Side-chain swaps in a minibinder against a PIN domain protein

The target is a bacterial PIN domain-containing protein.

Target sequence: MRVLLDTNVLLWWLFDDERLTREATELIADVDNTVYVSAVSAFEIATKSSIGKLSVPGDLAELITKNAFDEMPVTVSHGLEVARLPLHHRDPFDRLLIAQARCESLTLLTGDTKLESYEVKVITVG

Starting binder: SESGLFEILKEKVKKYVKEGSELFPEVSGLYKSLAKYIVENDDKKLEKELLDFLKKKDKSLYRGAKKAIKDLREQ

Modelled complex:
Amino acid sequence: MRVLLDTNVLLWWLFDDERLTREATELIADVDNTVYVSAVSAFEIATKSSIGKLSVPGDLAELITKNAFDEMPVTVSHGLEVARLPLHHRDPFDRLLIAQARCESLTLLTGDTKLESYEVKVITVG
Amino acid sequence: SESGLFEILKEKVKKYVKEGSELFPEVSGLYKSLAKYIVENDDKKLEKELLDFLKKKDKSLYRGAKKAIKDLREQ
């Protein structure tokens, strides 16, 4: 399975947060799955951390390496795909993650059941 | 000698968990060396012991070590 973590699921994994279900934990831990972390999540975390709204248990790049996660860069095609999403009042970070999942045929792992309304595979955790 | 390497890894992992990320390069080097030995010798007992230990101590290290073994097997 090719999985894209939303930002909250990534943080729940890194903080060992109880909101991450056992099923989600096993899915992320399964090395037969390719688990992607997006540059969008890195941007969101860096931005919010720099203004004191979020904390991370260390250097995010090192944590991605420690977990042997794969990085998902943002491409021009990912950015342009956002325009094809239904017009909902949604966080631009979420919209770009959804666009990436559509472009790259990834399953989005998220705590937000509202994302099930997009034309993308979603596994809701939490 | 490889059981000696595993004992060194266990000591370093315990220190890593208490003292933080600066020890990661040393810890990852140790489990990668063990992963190479495990794959070259098909040592399923050491593989289980390594992965069980890491799973209990730090799930990120567990995933990293498990991936290292998988990647070496696919070479």

All structures and effects of swaps described here are computed predictions, not measurements.

Are G64D and K66L together predicted to improve binding to the target?

Prediction: No, they make binding worse, and the starting design remains the running best. In binder helix 4, Gly64 grazes target Lys66, Asn67 and Ala68, while the binder's own Lys66 rests on target Val31. The mutant cannot be placed reliably. Aspartate may crowd the space glycine leaves, but neither swap is tested alone.

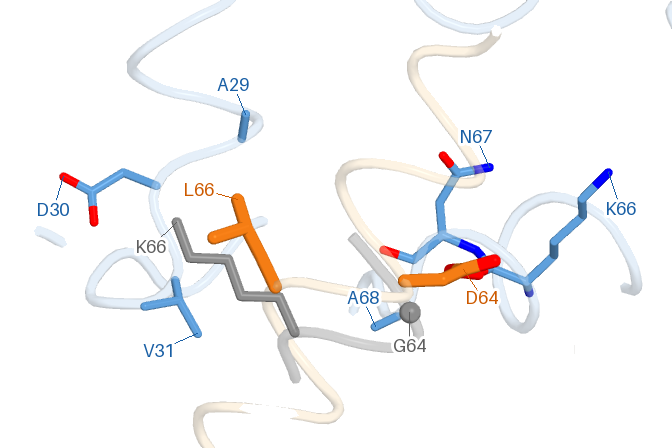
Binder swaps K66L and G64D near target Val31, Lys66 and Asn67, with old side chains gray, new ones orange and target residues blue. The close-ups each come from a single predicted structure, whose polar contacts are dashed; the description keeps to bonds found in a majority of the models.

True or false: S60Q, R63W and K66F would boost the binder's predicted affinity.

Prediction: False; affinity goes down, and the mutant's position is uncertain. In helix 4 of the running best, Ser60 hydrogen-bonds to target Asn67, and Arg63 to the backbone of target Ile28, Asn33, Asn67 and Ala68. Tryptophan cannot match arginine's spread of hydrogen-bond donors, which may contribute to the loss.

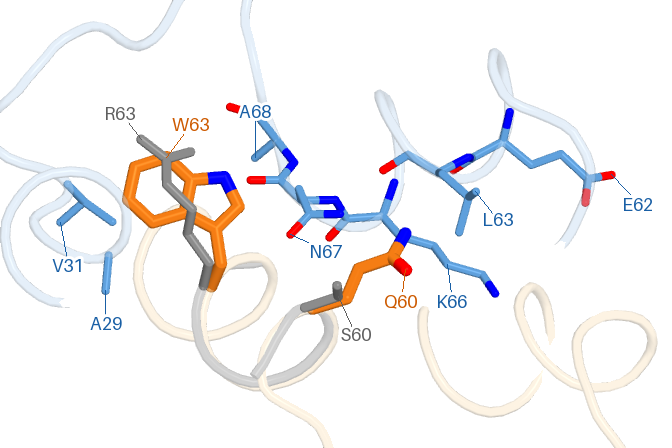
R63W and S60Q near target Val31, Asn67 and Ala68, with the mutant laid onto the earlier design's pose.

Were the binder to carry K59L, S60D and G64Q, how would it fare against the running best?

Prediction: Likely worse, with no dependable placement on the target. Binder Lys59, in helix 4, lies against target Trp13 and forms a salt bridge with Asp16. Leucine cannot keep that charge pair, though the swaps at binder Ser60 and Gly64 may matter as much.

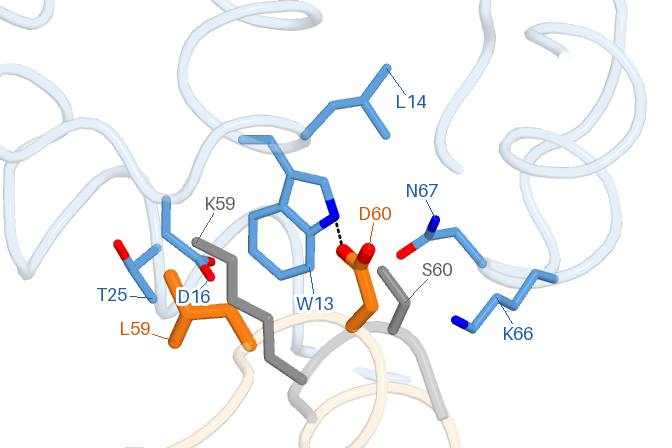
K59L and S60D near target Trp13, Asp16 and Asn67.

What's the computed binding verdict on S28R with K57E?

Prediction: Favorable, with stronger binding, so both swaps are carried forward. Binder Ser28 in helix 2 has no lasting target contact, but the longer arginine just reaches target Thr65. Position 57 in helix 3 has none with either side chain. Elsewhere, binder Phe24 gains packing against target Glu62, and binder Lys59 loses its packing against target Asp16. Either swap could be responsible.

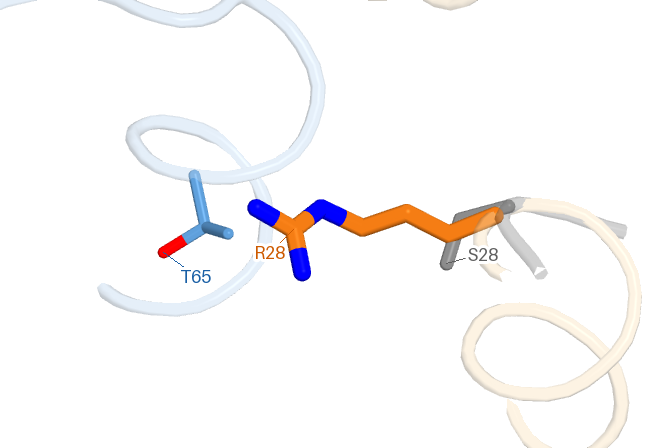
S28R beside target Thr65.

Should the mutant with S60P and G64S be expected to bind worse than the running best?

Prediction: Yes, far worse, and its docking is unresolved. Binder Ser60 now leans on target Lys66 as well as bonding to Asn67. Proline has no hydroxyl and restricts the backbone, while serine adds bulk where binder Gly64 skims the target. Either could disturb the fit.

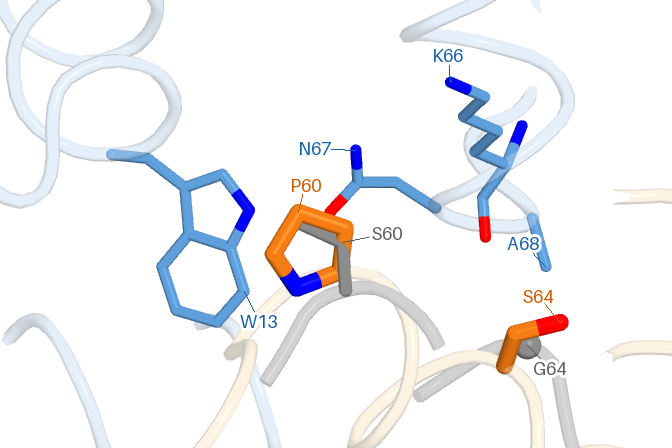
S60P and G64S near target Lys66, Asn67 and Ala68.

Do R28A, S60T and K70R render the binder less effective in modelled binding?

Prediction: Yes, much less effective, with no trustworthy pose. Beforehand, binder Arg28 brushes target Thr65, and binder Lys70 in helix 4 lies across target Val31 and Asp32. Alanine shortens the reach at 28, and threonine's extra methyl may hinder the bond to target Asn67, but the causes cannot be separated.

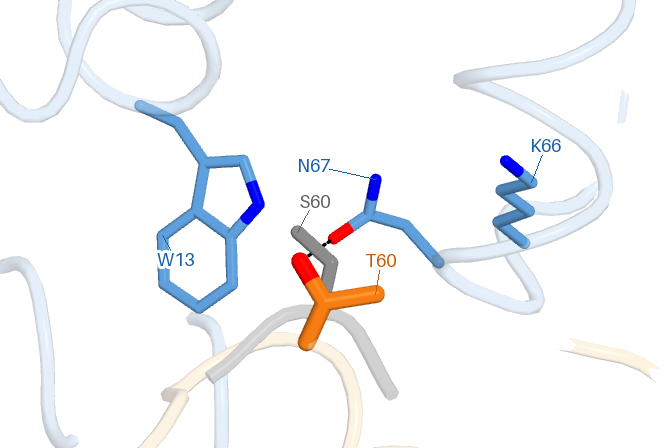
S60T near target Trp13, Lys66 and Asn67.

Do V27I, S33A and D52S improve predicted binding?

Prediction: Yes, and all three join the running best. Binder positions 27 and 33 in helix 2 and 52 in helix 3 make no persistent target contact before or after, so contacts do not explain the gain. Alanine's preference for helices might steady the fold.

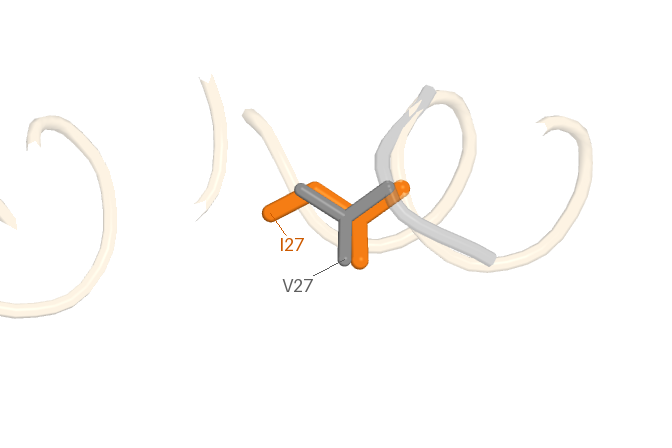
V27I, with no target residue close enough to draw.

True or false: Y62L would boost the binder's computed affinity.

Prediction: True, affinity goes up, and the swap is kept. Binder position 62 sits in helix 4, but neither tyrosine nor leucine steadily touches the target. Any benefit is presumably indirect, perhaps through how this helix settles against the rest of the binder.

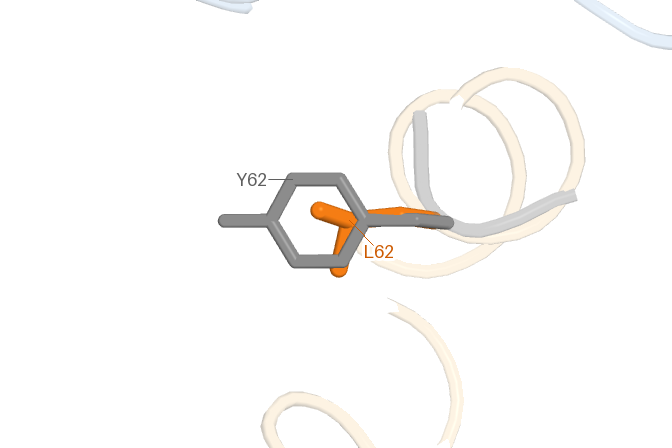
Y62L, with no target residue within drawing distance.

Were the binder to carry R28I, how would it compare with the running best?

Prediction: Likely worse, so arginine stays. Binder Arg28 by now packs against target Thr65, which isoleucine only grazes, and binder Phe24 also loses its contact with Thr65. A long, flexible side chain seems to reach this polar patch better than a short, branched one.

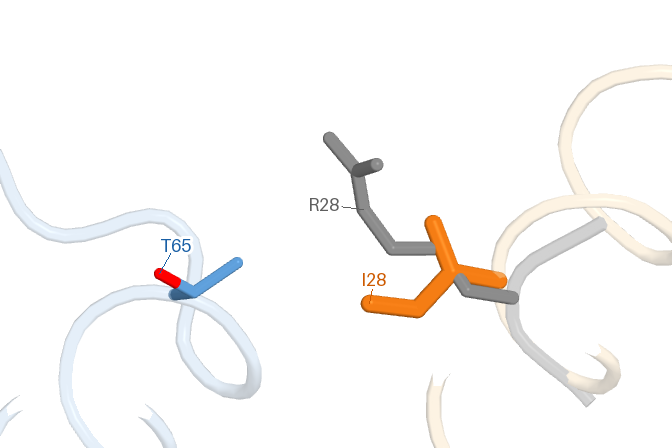
R28I beside target Thr65.

What's the modelled binding verdict on L61E?

Prediction: Unfavorable, with far weaker binding. Binder Leu61 in helix 4 lies against target Lys66, and so does the glutamate. However, binder Asp58 loses its salt bridge to that lysine, and binder Lys59 loses its packing and backbone hydrogen bond with target Trp13. New contacts from binder Arg63, Gly64 and Lys70 to target Asn67, Lys66 and Asp32, respectively, do not compensate. An acid beside a lysine looks attractive, but here it appears to shift the interface, whereas leucine suits the lysine's hydrocarbon stem.

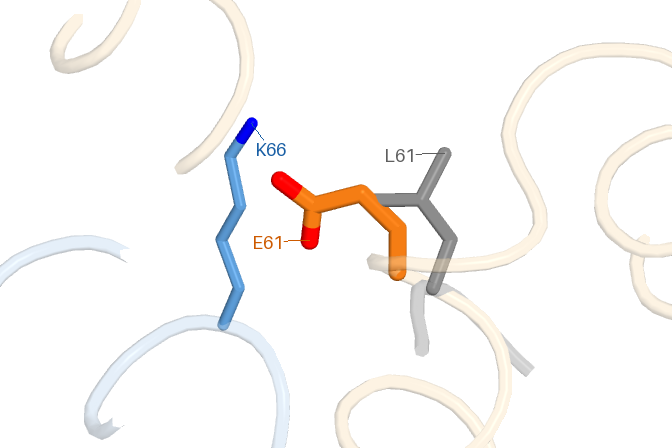
L61E beside target Lys66.

Is the mutant with R63M and K70L expected to bind worse than the running best?

Prediction: Yes, much worse, and no reliable complex emerges. Besides its hydrogen bonds, binder Arg63 packs against target Val31, Val35 and Phe69. Methionine could offer packing, but its side chain donates no hydrogen bonds. Leucine at binder position 70 also removes a positive charge beside target Asp32, so both swaps may contribute.

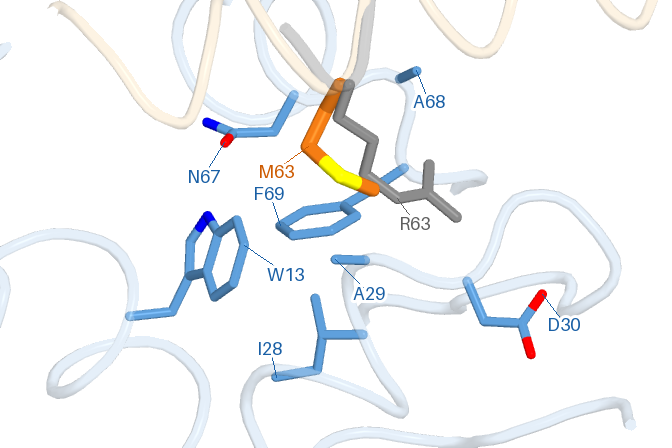
R63M near target Ile28, Asn67, Ala68 and Phe69.

Are F24K, S60W and K67M predicted to render the binder less effective?

Prediction: Yes, far less effective, with its placement in doubt. Binder Phe24 in helix 2 covers target Glu62, Thr65 and Lys66, and binder Lys67 in helix 4 meets target Val31 and Ala68. Losing the aromatic ring at 24 could hurt, as could forcing tryptophan into the small space of binder Ser60.

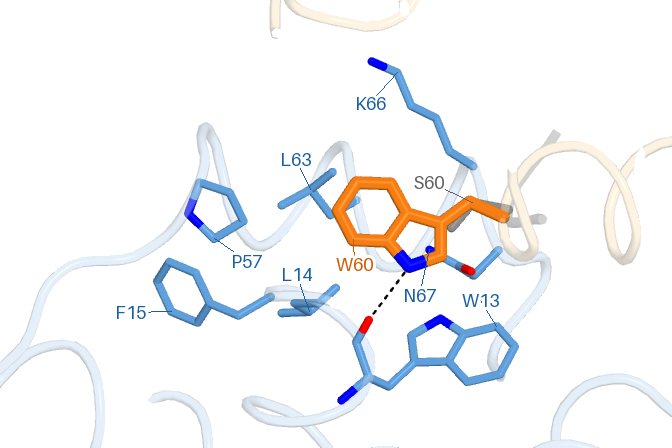
S60W near target Trp13, Leu63, Lys66 and Asn67.

Do Y37H and L50M improve computed binding to the target?

Prediction: Yes, and this mutant becomes the running best. Binder position 37 in helix 2 and position 50 in helix 3 have no stable target contact with either the old or new side chains. The contacts leave this gain unexplained.

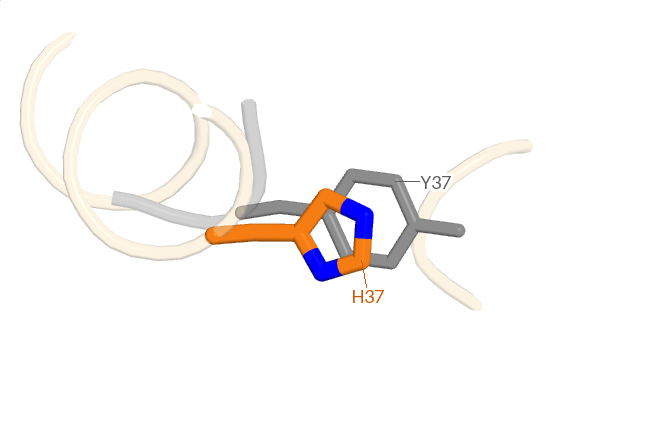
Y37H, with no target residue near enough to show.

True or false: F24Y, R28E and D58P would raise predicted affinity.

Prediction: False; affinity falls sharply, and the mutant has no well-defined pose. Binder Phe24 and Arg28 both rest on target Thr65, while binder Asp58, in a loop, pairs with target Lys66. Proline cannot form that salt bridge, glutamate may be repelled by target Glu62, and tyrosine adds a hydroxyl to accommodate. Their separate effects are unknown.

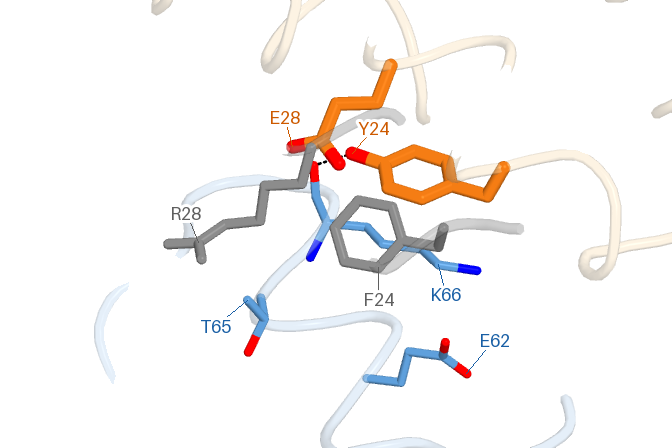
F24Y and R28E near target Glu62, Thr65 and Lys66.

Were the binder to carry Y16A, how would it fare relative to the running best?

Prediction: Likely far worse. Binder Tyr16 in helix 1 both hydrogen-bonds to target Lys66 and packs against it, and alanine does neither. Binder Phe24 also parts from target Glu62, and binder Arg28 from target Thr65, suggesting that tyrosine helps seat the whole patch.

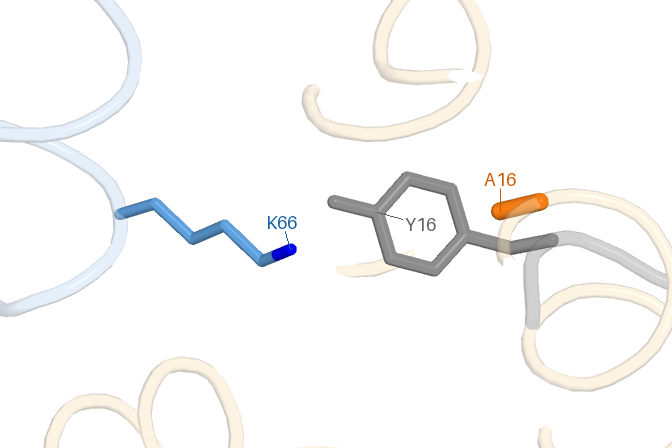
Y16A beside target Lys66.

What's the expected binding verdict on Y31L, L46F and K66L?

Prediction: Unfavorable, with much weaker binding. Binder Tyr31 in helix 2 lightly touches target Lys66, a contact leucine loses. Position 46 in helix 3 stays off the interface, and binder Leu66 keeps the packing against target Val31. Yet binder Arg63 and Lys67 lose contact with Val31, and binder Lys59 loses its bond to the backbone of target Trp13. Altered packing within the binder may be shifting helix 4.

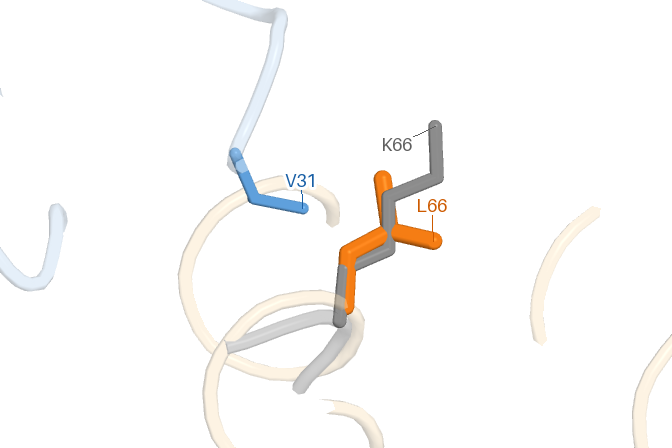
Binder swap K66L beside target Val31.

Should the mutant with Y16W, K59Y and S60E be expected to bind worse than the running best?

Prediction: Yes, far worse, and it cannot be positioned with confidence. The swaps replace the binder's partners for target Lys66, Trp13, Asp16 and Asn67 all at once. Tyrosine cannot keep the salt bridge to Asp16, and the larger residues at binder positions 16 and 60 may not preserve the hydrogen bonds.

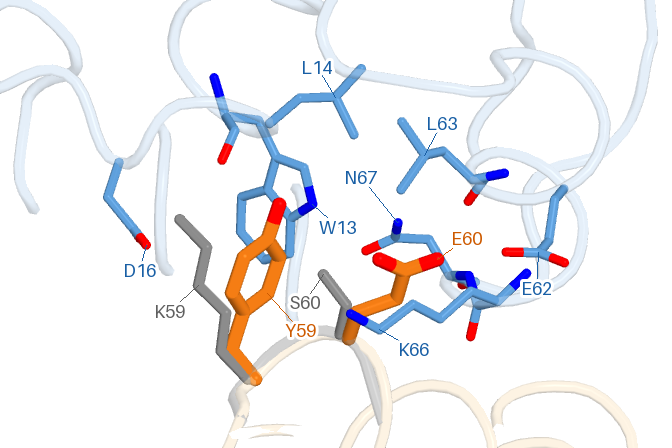
K59Y and S60E near target Trp13, Asp16 and Asn67, with the mutant laid onto the earlier design's pose.

The overall best design carries V27I, S28R, S33A, Y37H, L50M, D52S, K57E and Y62L. It is predicted to bind far better than the starting design, and its interface is modelled with confidence.

Final binder: SESGLFEILKEKVKKYVKEGSELFPEIRGLYKALAKHIVENDDKKLEKEMLSFLKKEDKSLLRGAKKAIKDLREQ

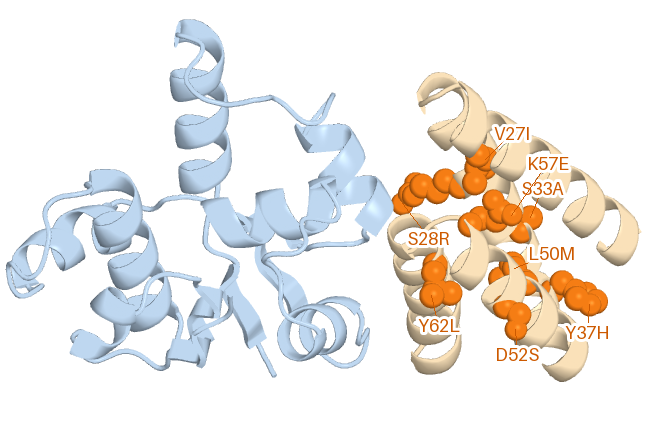
The whole final complex, with the target pale blue, the binder pale orange and side chains that differ from the start as orange spheres.

The predictions favor a binder that surrounds target Lys66 with a hydrogen-bonding aromatic at Tyr16, a ring at Phe24, an acid at Asp58 and a nonpolar side chain at Leu61, while a long Arg28 reaches target Thr65. Single swaps support the choices at 16, 28 and 61.

Along binder helix 4, they favor a positive Lys59 for target Trp13 and Asp16, a small polar Ser60 for target Asn67, and Arg63 for bonds to the target backbone. Binder Gly64 leaves room, and binder Lys66, Lys67 and Lys70 gather around target Val31. These preferences rest on combined swaps, so each is less certain.

The predictions argue against trimming binder Tyr16, placing an acid at 61 or isoleucine at 28, and against combinations that replace Ser60 or Arg63. They favor keeping the established contacts and making swaps at positions with no lasting target contact, where every predicted gain here begins.